How does an antibody hold a surface where glycines and alanines offer little side chain to grip, and greasy patches lie among charged groups? That is the problem at this helix-and-loop site on a DUF6950 family protein from Azorhizobium sp. AG788.

The target sequence: MAEVSDIAGYMQAAATKRFAWGARFSGSQDCCTFAWDWVALRTGVDAMADLRGRYGDMQEALSLLRANGCETLSEAVRQGAARAGLVETAQPRLGDIGLVAMDMEDGRLGAEVLCVRLSTAWAAPTVRGVAETRAPASICWRVP

The starting antibody Fv: VH: EVQLQESGPSLVKPSQTLSLTCSVTGDSVTSAHWSWIRKFPGNKLEYMGYIDIAGSTKYHPSLKSRISITRDTSKNQYYLQLNSVTTEDTATYYCARNPLDYWGQGTSVTVSS VL: DIVLTQSPATLSVTPGDSVSLSCRASQSVFMFLHWYQQKSHESPRLLIKYITQLVSGIPSRFSGSGSGTDFTLSINSVETEDFGMYFCQQNSGSISTFGGGTKLEIK

A model of the two together, with the target as the first chain:
């Protein structure tokens, strides 16, 4: 189980990264790699091994997901969680991941974002760093 | 503190099955991913595979046909089984917690007739 | 498999010297590159994770750098307890691999 200091260190490091689709550059992250990098840190398994660095915008990301048989982010995250060997949980704890509906800065309402569980909130990546939300997750996975 | 300890035979004959046990204390075998790694004579390390939280396994492709990693949650142990061993399987075997932050002391296994 | 090539194979130094150990990957491993120390008759010990992140309890004389395919472990002012083997490890591919190691020995 993750410790508070482990999460704080991860959030500090994440807040310094610049946003780039596909995490194409050293020191970059996107809305998916934010959570999957945490999972890789904890498990040693990169759920994005087949996708990392292979897309440069949202449209390319969606095309790759469709090529892998996924029509939704939820389907893709389930496949990623299975690849990383994670199990679902109904009671998220510090350091778990979850899908949280959030209003996006680009005007999309209720878009699902893969987040990392904090003590009482979910951490989500933004173009300016890391934001928190108390919105509930629709599905969660236990991260060791 | 998380501790891992390997146990099993130190000598195995060619064509037999090597069976090793990793006993875990300070953490649950169901709360992390657990790996087996071996170090050959000459200091070459090989990642053999792991068992994940869900109980699924991933193996090095060269070992896939003869390796099995399992666990026993009641004993808080996980296991390596390597079938049809040859002298090339002589190595020190380590169990470790992913992401390889805790390692057992290692157990030396010689495959010899 | 992603091949990690470490150089030099052996590095002979005196305590107080500063050294750099190289690890080169056959393809990009992004940030999934880690460093281990193994002393005689001990198991490996994780020193640095994700290229640059020093593990709690590891002395600050150890540091990591690099990106993509070329990585470096640096030891500023080697101490007598630092002699031993150093391995890099990647977990970017479908299966993890280790480098061949660098032996750090007393001159």
């Amino acid at each position: 189980m993750a410790e508070v200091s482990d999460i704080a260190g991860y959030m500090q490091a994440a807040a310094t990264k610049r946003f780039a689709w596909g995490a194409r550059f050293s020191g970059s992250q996107d809305c998916c790699t934010f959570a999957w990098d945490w999972v890789a840190l904890r498990t040693g398994v990169d759920a994005m091994a087949d996708l990392r660095g292979r897309y440069g915008d949202m449209q390319e990301a969606l095309s790759l997901l469709r090529a892998n048989g996924c029509e939704t982010l939820s389907e893709a995250v389930r496949q990623g969680a299975a690849r990383a060997g994670l199990v679902e949980t109904a009671q998220p704890r510090l350091g778990d991941i979850g899908l949280v509906a959030m209003d996006m800065e680009d005007g999309r309402l209720g878009a699902e974002v893969l987040c990392v569980r904090l003590s009482t909130a979910w951490a989500a990546p933004t173009v300016r760093g890391v934001a928190e939300t108390r919105a509930p997750a629709s599905i969660c996975w236990r991260v060791p | 503190e998380v501790q891992l300890q390997e146990s099993g035979p130190s000598l195995v004959k060619p064509s037999q099955t090597l069976s090793l046990t990793c006993s875990v204390t300070g953490d649950s075998v169901t709360s992390a991913h657990w790996s087996w790694i071996r170090k050959f004579p000459g200091n070459k390390l090989e990642y053999m595979g792991y068992i994940d939280i869900a109980g699924s396994t991933k193996y090095h492709p060269s070992l896939k046909s003869r390796i099995s990693i399992t666990r026993d949650t009641s004993k808080n142990q996980y296991y390596l089984q390597l079938n049809s061993v040859t002298t090339e399987d002589t190595a020190t075997y380590y169990c470790a917690r992913n992401p390889l932050d805790y390692w057992g002391q290692g157990t030396s296994v010689t495959v010899s007739s | 498999d992603i091949v990690l090539t470490q150089s030099p194979a052996t590095l002979s130094v005196t305590p107080g010297d500063s050294v750099s150990l190289s690890c080169r990957a056959s393809q990009s491993v992004f940030m999934f590159l880690h460093w281990y120390q193994q002393k005689s008759h001990e198991s490996p010990r994780l020193l640095i994770k994700y290229i640059t992140q020093l593990v709690s309890g590891i002395p600050s004389r150890f540091s990591g750098s690099g990106s993509g395919t070329d990585f470096t472990l640096s030891i500023n002012s080697v101490e007598t307890e630092d002699f031993g083997m150093y391995f890099c490890q990647q977990n970017s591919g479908s299966i993890s691999t280790f480098g061949g190691g660098t032996k750090l020995e007393i001159k």

HC and LC mark the antibody's heavy and light chains, each numbered sequentially, and unprefixed residues belong to the target. Every structure here is predicted, and every effect on binding is a computed judgment of that structure, not a measurement. Each variant is built on, and compared with, the best so far: the working design.

## Smaller side chains

What happens with HC Y50L and LC N91S? The result is a large predicted loss. HC Y50, in CDR-H2, rests against V45, while LC N91, in CDR-L3, hydrogen-bonds to the G44 backbone. Smaller replacements may fall short of this loop, but the variant has no reliable placement to inspect.

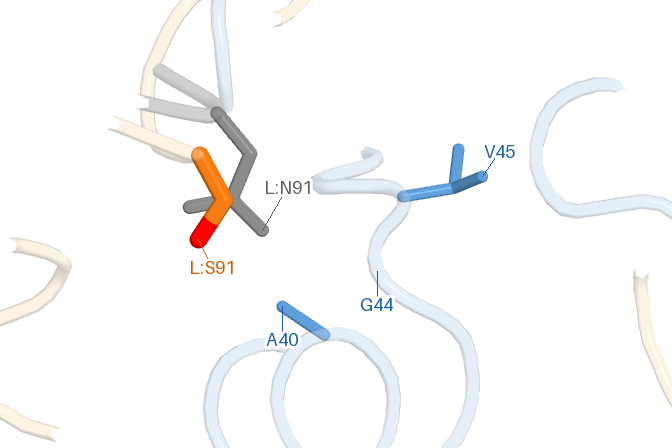
LC N91S near A40, G44 and V45, with the old side chain gray, the new one orange and target residues blue. The close-ups each come from a single predicted structure, whose polar contacts are dashed; only those that persist from model to model count as bonds in the text.

## Threonine and leucine

How do HC D52T and LC F32L fare? Predicted binding is much weaker. HC D52 sits against G85, and LC F32, in CDR-L1, spans A40, D46 and R52. The new docking is uncertain, though leucine may be a poor substitute for a broad, flat ring.

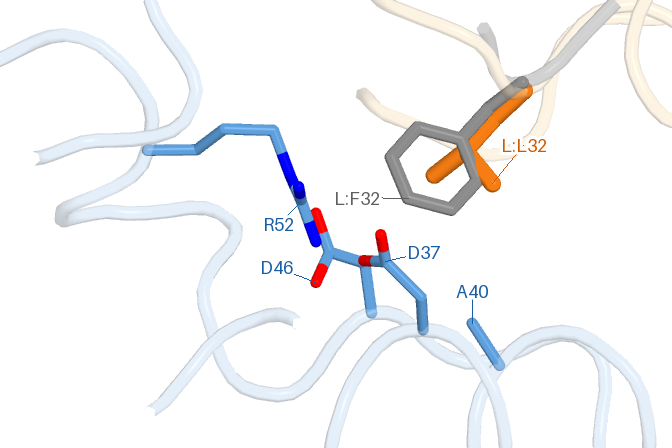
LC F32L overlaid on the earlier pose, near A40, D46 and R52.

## Around the glycine loop

What about HC Y50A with LC N91L? This is computed to be strongly unfavorable. The alanine loses V45, and the leucine still touches G44 but cannot hydrogen-bond through its side chain. HC I53 also shifts from V87 to L86. Either swap could be responsible.

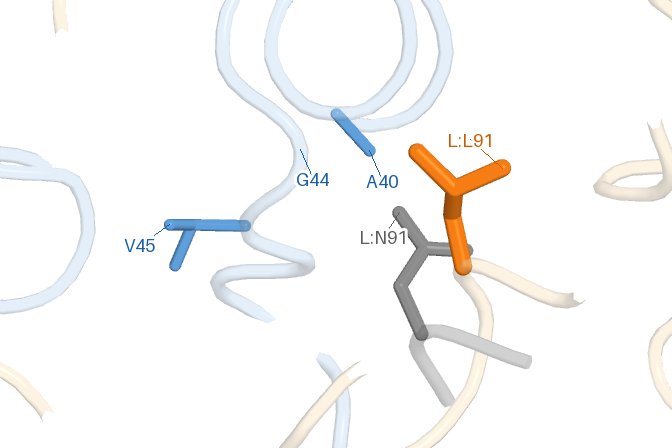
LC N91L beside A40, G44 and V45.

## At the margins

Do HC S31D and LC S96A matter? They bring a predicted gain, and both enter the working design. HC 31 only grazes P144 before and after, and LC 96 has no lasting target contact either way, so the contacts leave this unexplained.

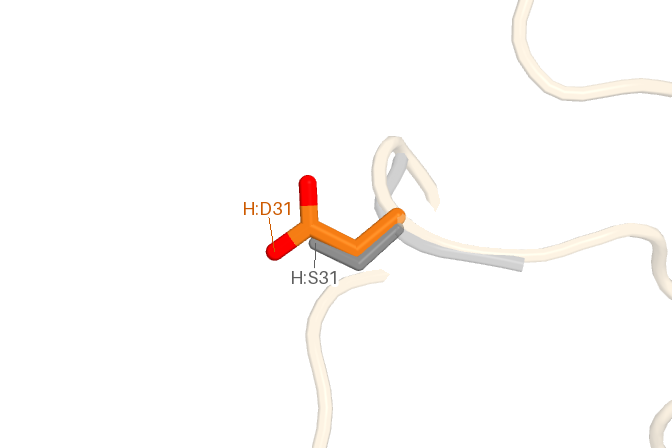
HC S31D, with no target residue close enough to draw.

## Trimming CDR-H2

Can the interface take HC Y50N and HC I53V? The pair is predicted to be very damaging, and no dependable pose emerges. Both side chains shrink, plausibly giving up nonpolar contact: HC Y50 with V45, and HC I53 with V87 and P144.

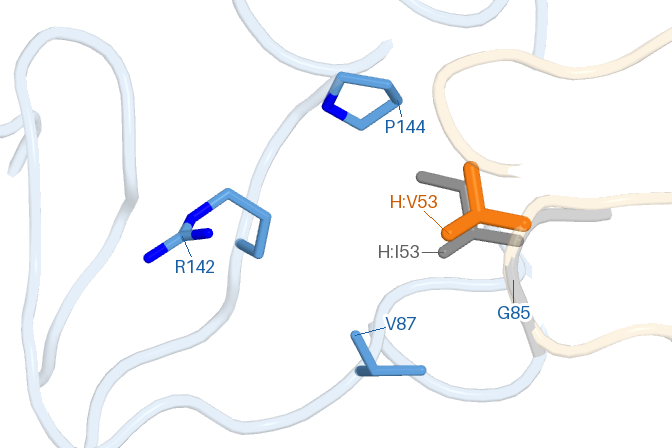
HC I53V near G85, V87, R142 and P144.

## Arginine in CDR-H3

What comes of HC N98R plus LC F32I? Predicted binding falls sharply. HC N98 hydrogen-bonds to the T43 backbone, a geometry that long, charged arginine may not reproduce, and isoleucine removes the ring lying on A40, D46 and R52. The variant's own placement is unresolved.

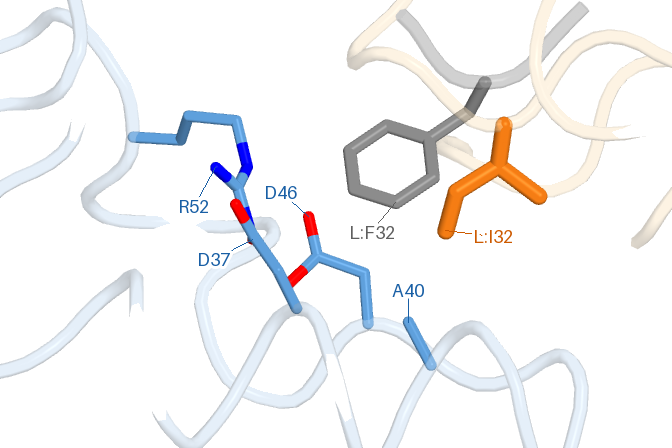
LC F32I superimposed on the earlier pose, near A40, D46 and R52.

## Neighbors in CDR-H2

How does HC D52T do alongside HC I53L? The combination is predicted to be advantageous and is carried forward. Threonine keeps the G85 contact. Leucine retains V87 and P144 while adding L86 and R142, and HC A54 now meets G85.

Branching farther from the backbone than isoleucine may suit this largely nonpolar patch, though the swaps share the credit. The result also points to LC F32L as the likelier problem in the earlier HC D52T variant.

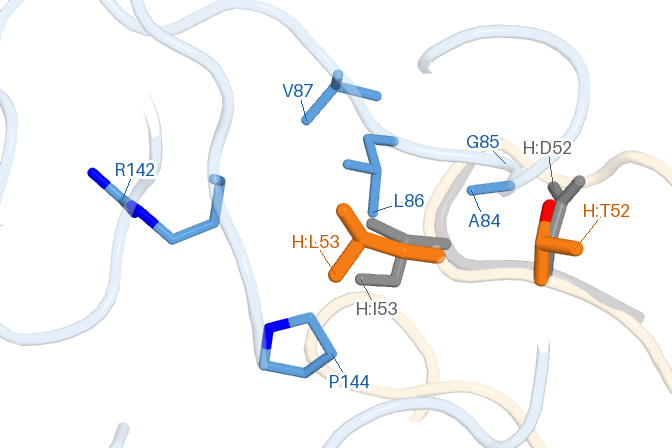
HC I53L and HC D52T beside G85, L86, V87, R142 and P144.

## An added hydroxyl

What do HC S56N and LC F32Y do? They are computed to be highly unfavorable. Tyrosine keeps the phenylalanine's contacts and adds hydrogen bonds to D37 and R52, while HC 56 still only brushes G85, and now A82. These contacts don't explain the drop; extra hydrogen bonds guarantee nothing.

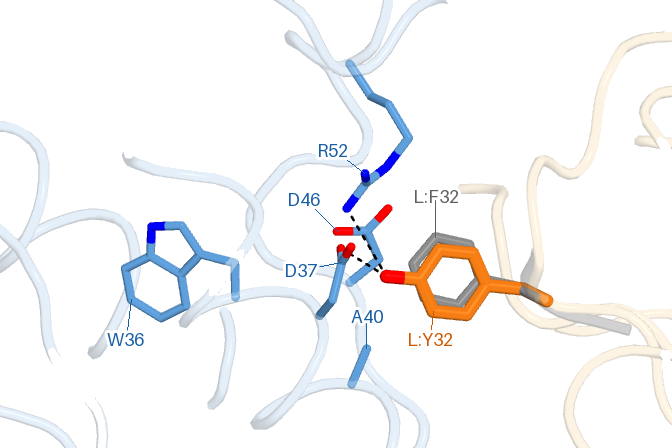
LC F32Y among D37, A40, D46 and R52.

## Proline in CDR-L1

And HC S56T with LC F32P? A large predicted loss follows. HC 56 remains marginal at G85, but proline abandons A40, D46 and R52 and scarcely reaches L41. That lost packing is the likely cost, despite a new salt bridge from framework residue LC K49 to D6.

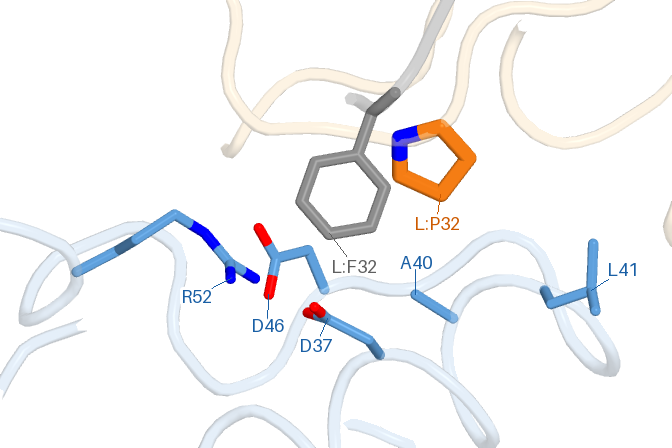
LC F32P near A40, L41, D46 and R52.

## Light-chain rings

Is there room for LC F30Y and LC Y50D? Predicted binding is far weaker, with no trustworthy docking. LC F30 lies against R52 and G53, and LC Y50, in CDR-L2, against L41. Aspartate would put a negative charge beside that leucine and near D37, a plausible mismatch.

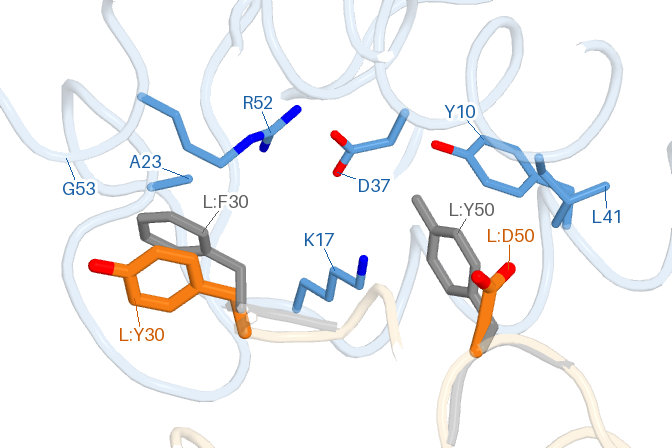
LC F30Y and LC Y50D laid onto the earlier pose, near D37, L41, R52 and G53.

## One ring in, one out

Where do HC P99Y and LC F32N lead? They are predicted to be severely damaging. HC P99 fits against R42 and may shape CDR-H3, where tyrosine adds bulk and backbone freedom. Asparagine removes the ring facing A40, D46 and R52. Without a credible pose, both explanations are tentative.

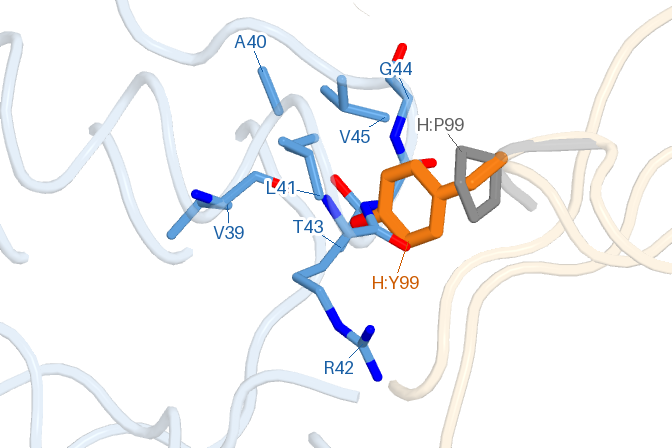
HC P99Y placed on the earlier pose, near L41, R42 and T43.

## Charge and bulk

What changes with LC M31R and LC Y50W? They are predicted to be tolerated, with about equal binding, so the working design stays. Where methionine skims K17, D37 and R52, arginine forms a salt bridge with D37 but presses against positively charged K17. Tryptophan keeps L41 and adds Y10 and D37, while LC K49 also touches L41. Attraction and repulsion may cancel.

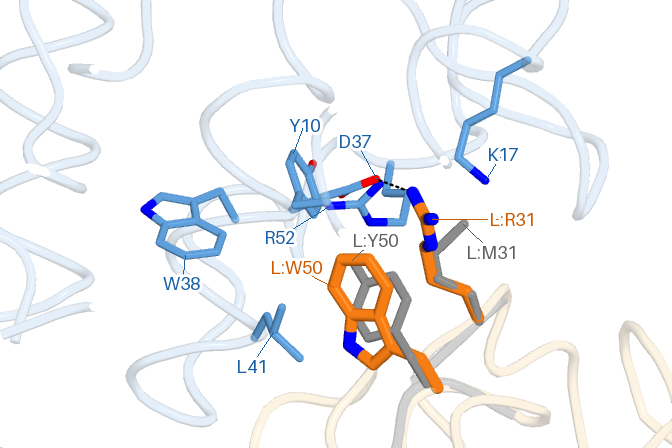
LC Y50W and LC M31R near Y10, K17, D37 and L41.

## Longer polar side chains

How does the site respond to HC L53R and LC N91Q? Predicted binding drops steeply, and the docking becomes uncertain. Arginine would bring positive charge to the L86, V87 and P144 patch, right beside R142. Glutamine lengthens the side chain that bonds to G44, possibly misplacing its amide.

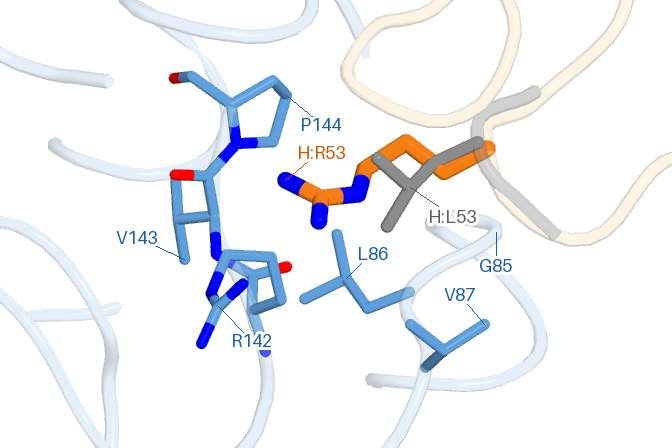
HC L53R overlaid on the earlier pose, near L86, V87, R142 and P144.

## Heavy-chain bulk

Do HC A32M and HC L53W fit? The pair is computed to be very unfavorable. HC A32 sits at the fringe of P144, and HC L53 already covers it along with L86, V87 and R142. Enlarging both may crowd the area, though no firm pose confirms this.

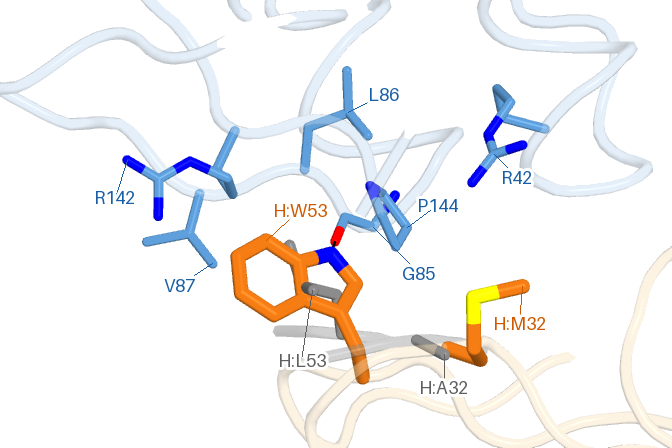
HC L53W and HC A32M near L86, V87, R142 and P144.

## Valine and tryptophan

What follows from HC T52V and LC F30W? The predicted loss is large. Valine drops threonine's hydroxyl but still meets G85, and tryptophan keeps R52 and G53 while adding R24. The contacts offer no clear cause.

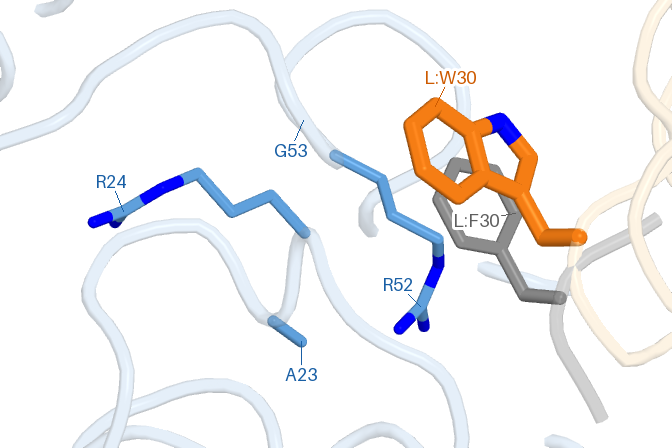
LC F30W beside A23, R24, R52 and G53.

## Two amides

How about LC Y50N with LC N91Q? Predicted binding is weaker. Asparagine still touches L41, presumably with less surface than the ring. Glutamine stays against G44, but the backbone hydrogen bond moves to A40, suggesting that side-chain length selects the partner.

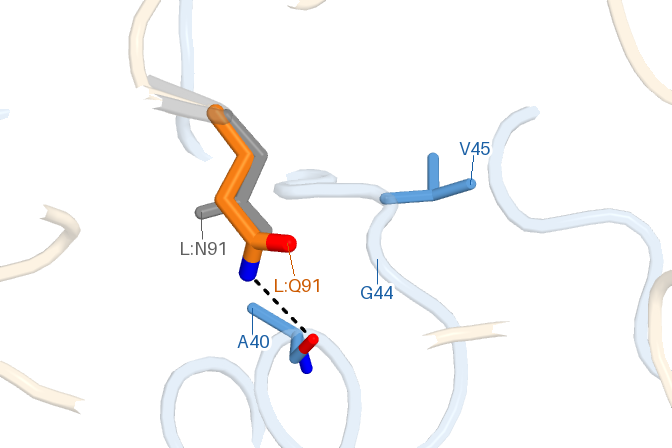
LC N91Q near A40, G44 and V45.

## Serine and isoleucine

What is the effect of HC D31S and HC N98I? They are predicted to be heavily damaging, leaving no convincing pose. The first restores the starting serine at the edge of P144. The second removes the amide that bonds to the T43 backbone, which seems the more direct cost.

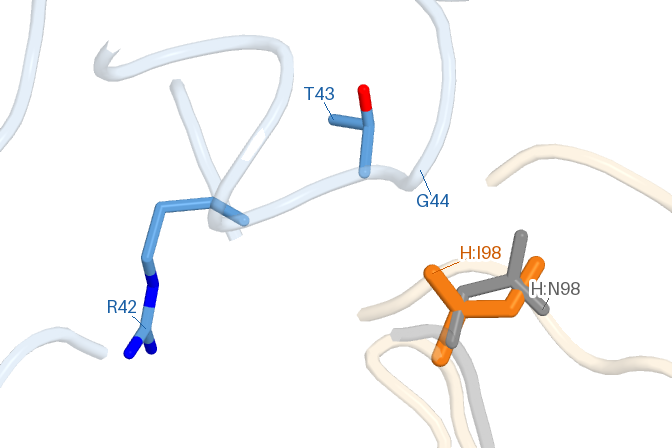
HC N98I beside R42, T43 and G44.

## What the predictions favor

The best design carries HC S31D, HC D52T, HC I53L and LC S96A. Its predicted binding is much stronger than the starting antibody's, with moderate confidence in the modelled interface.

Its sequence: VH: EVQLQESGPSLVKPSQTLSLTCSVTGDSVTDAHWSWIRKFPGNKLEYMGYITLAGSTKYHPSLKSRISITRDTSKNQYYLQLNSVTTEDTATYYCARNPLDYWGQGTSVTVSS VL: DIVLTQSPATLSVTPGDSVSLSCRASQSVFMFLHWYQQKSHESPRLLIKYITQLVSGIPSRFSGSGSGTDFTLSINSVETEDFGMYFCQQNSGSIATFGGGTKLEIK

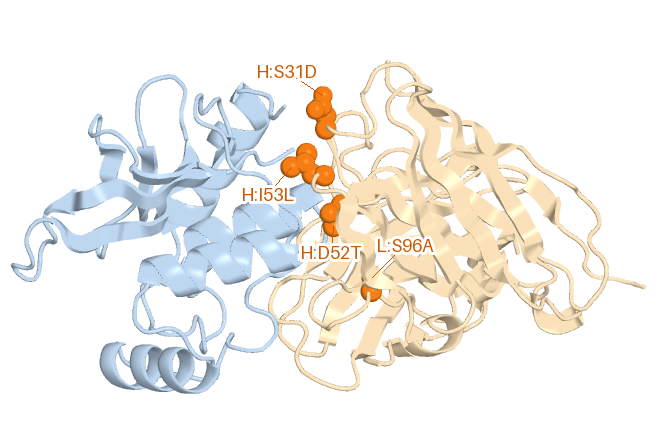
The final complex, with the target pale blue, the antibody pale orange and the changed side chains as orange spheres.

The predictions favor compact polar groups that meet the target's backbone: HC N98 at T43, LC N91 at G44 and the untested HC H33 at A84. Around G85, they favor HC T52 together with HC L53, a medium-sized hydrophobe covering L86, V87, R142 and P144, while HC A54 bonds backbone to backbone with G85.

Rings supply much of the remaining packing: LC F32 on A40, D46 and R52, LC F30 on R52 and G53, HC Y50 on V45, and HC P99 on R42. Against L41, LC 50 appears to want a large aromatic, tyrosine or possibly tryptophan.

The modelled results argue against replacing LC F32 or either asparagine, shrinking either chain's Y50, or putting charge or great bulk at HC 53. Because every swap comes paired with another, these preferences remain inferences, and additional contacts alone do not mean stronger predicted binding.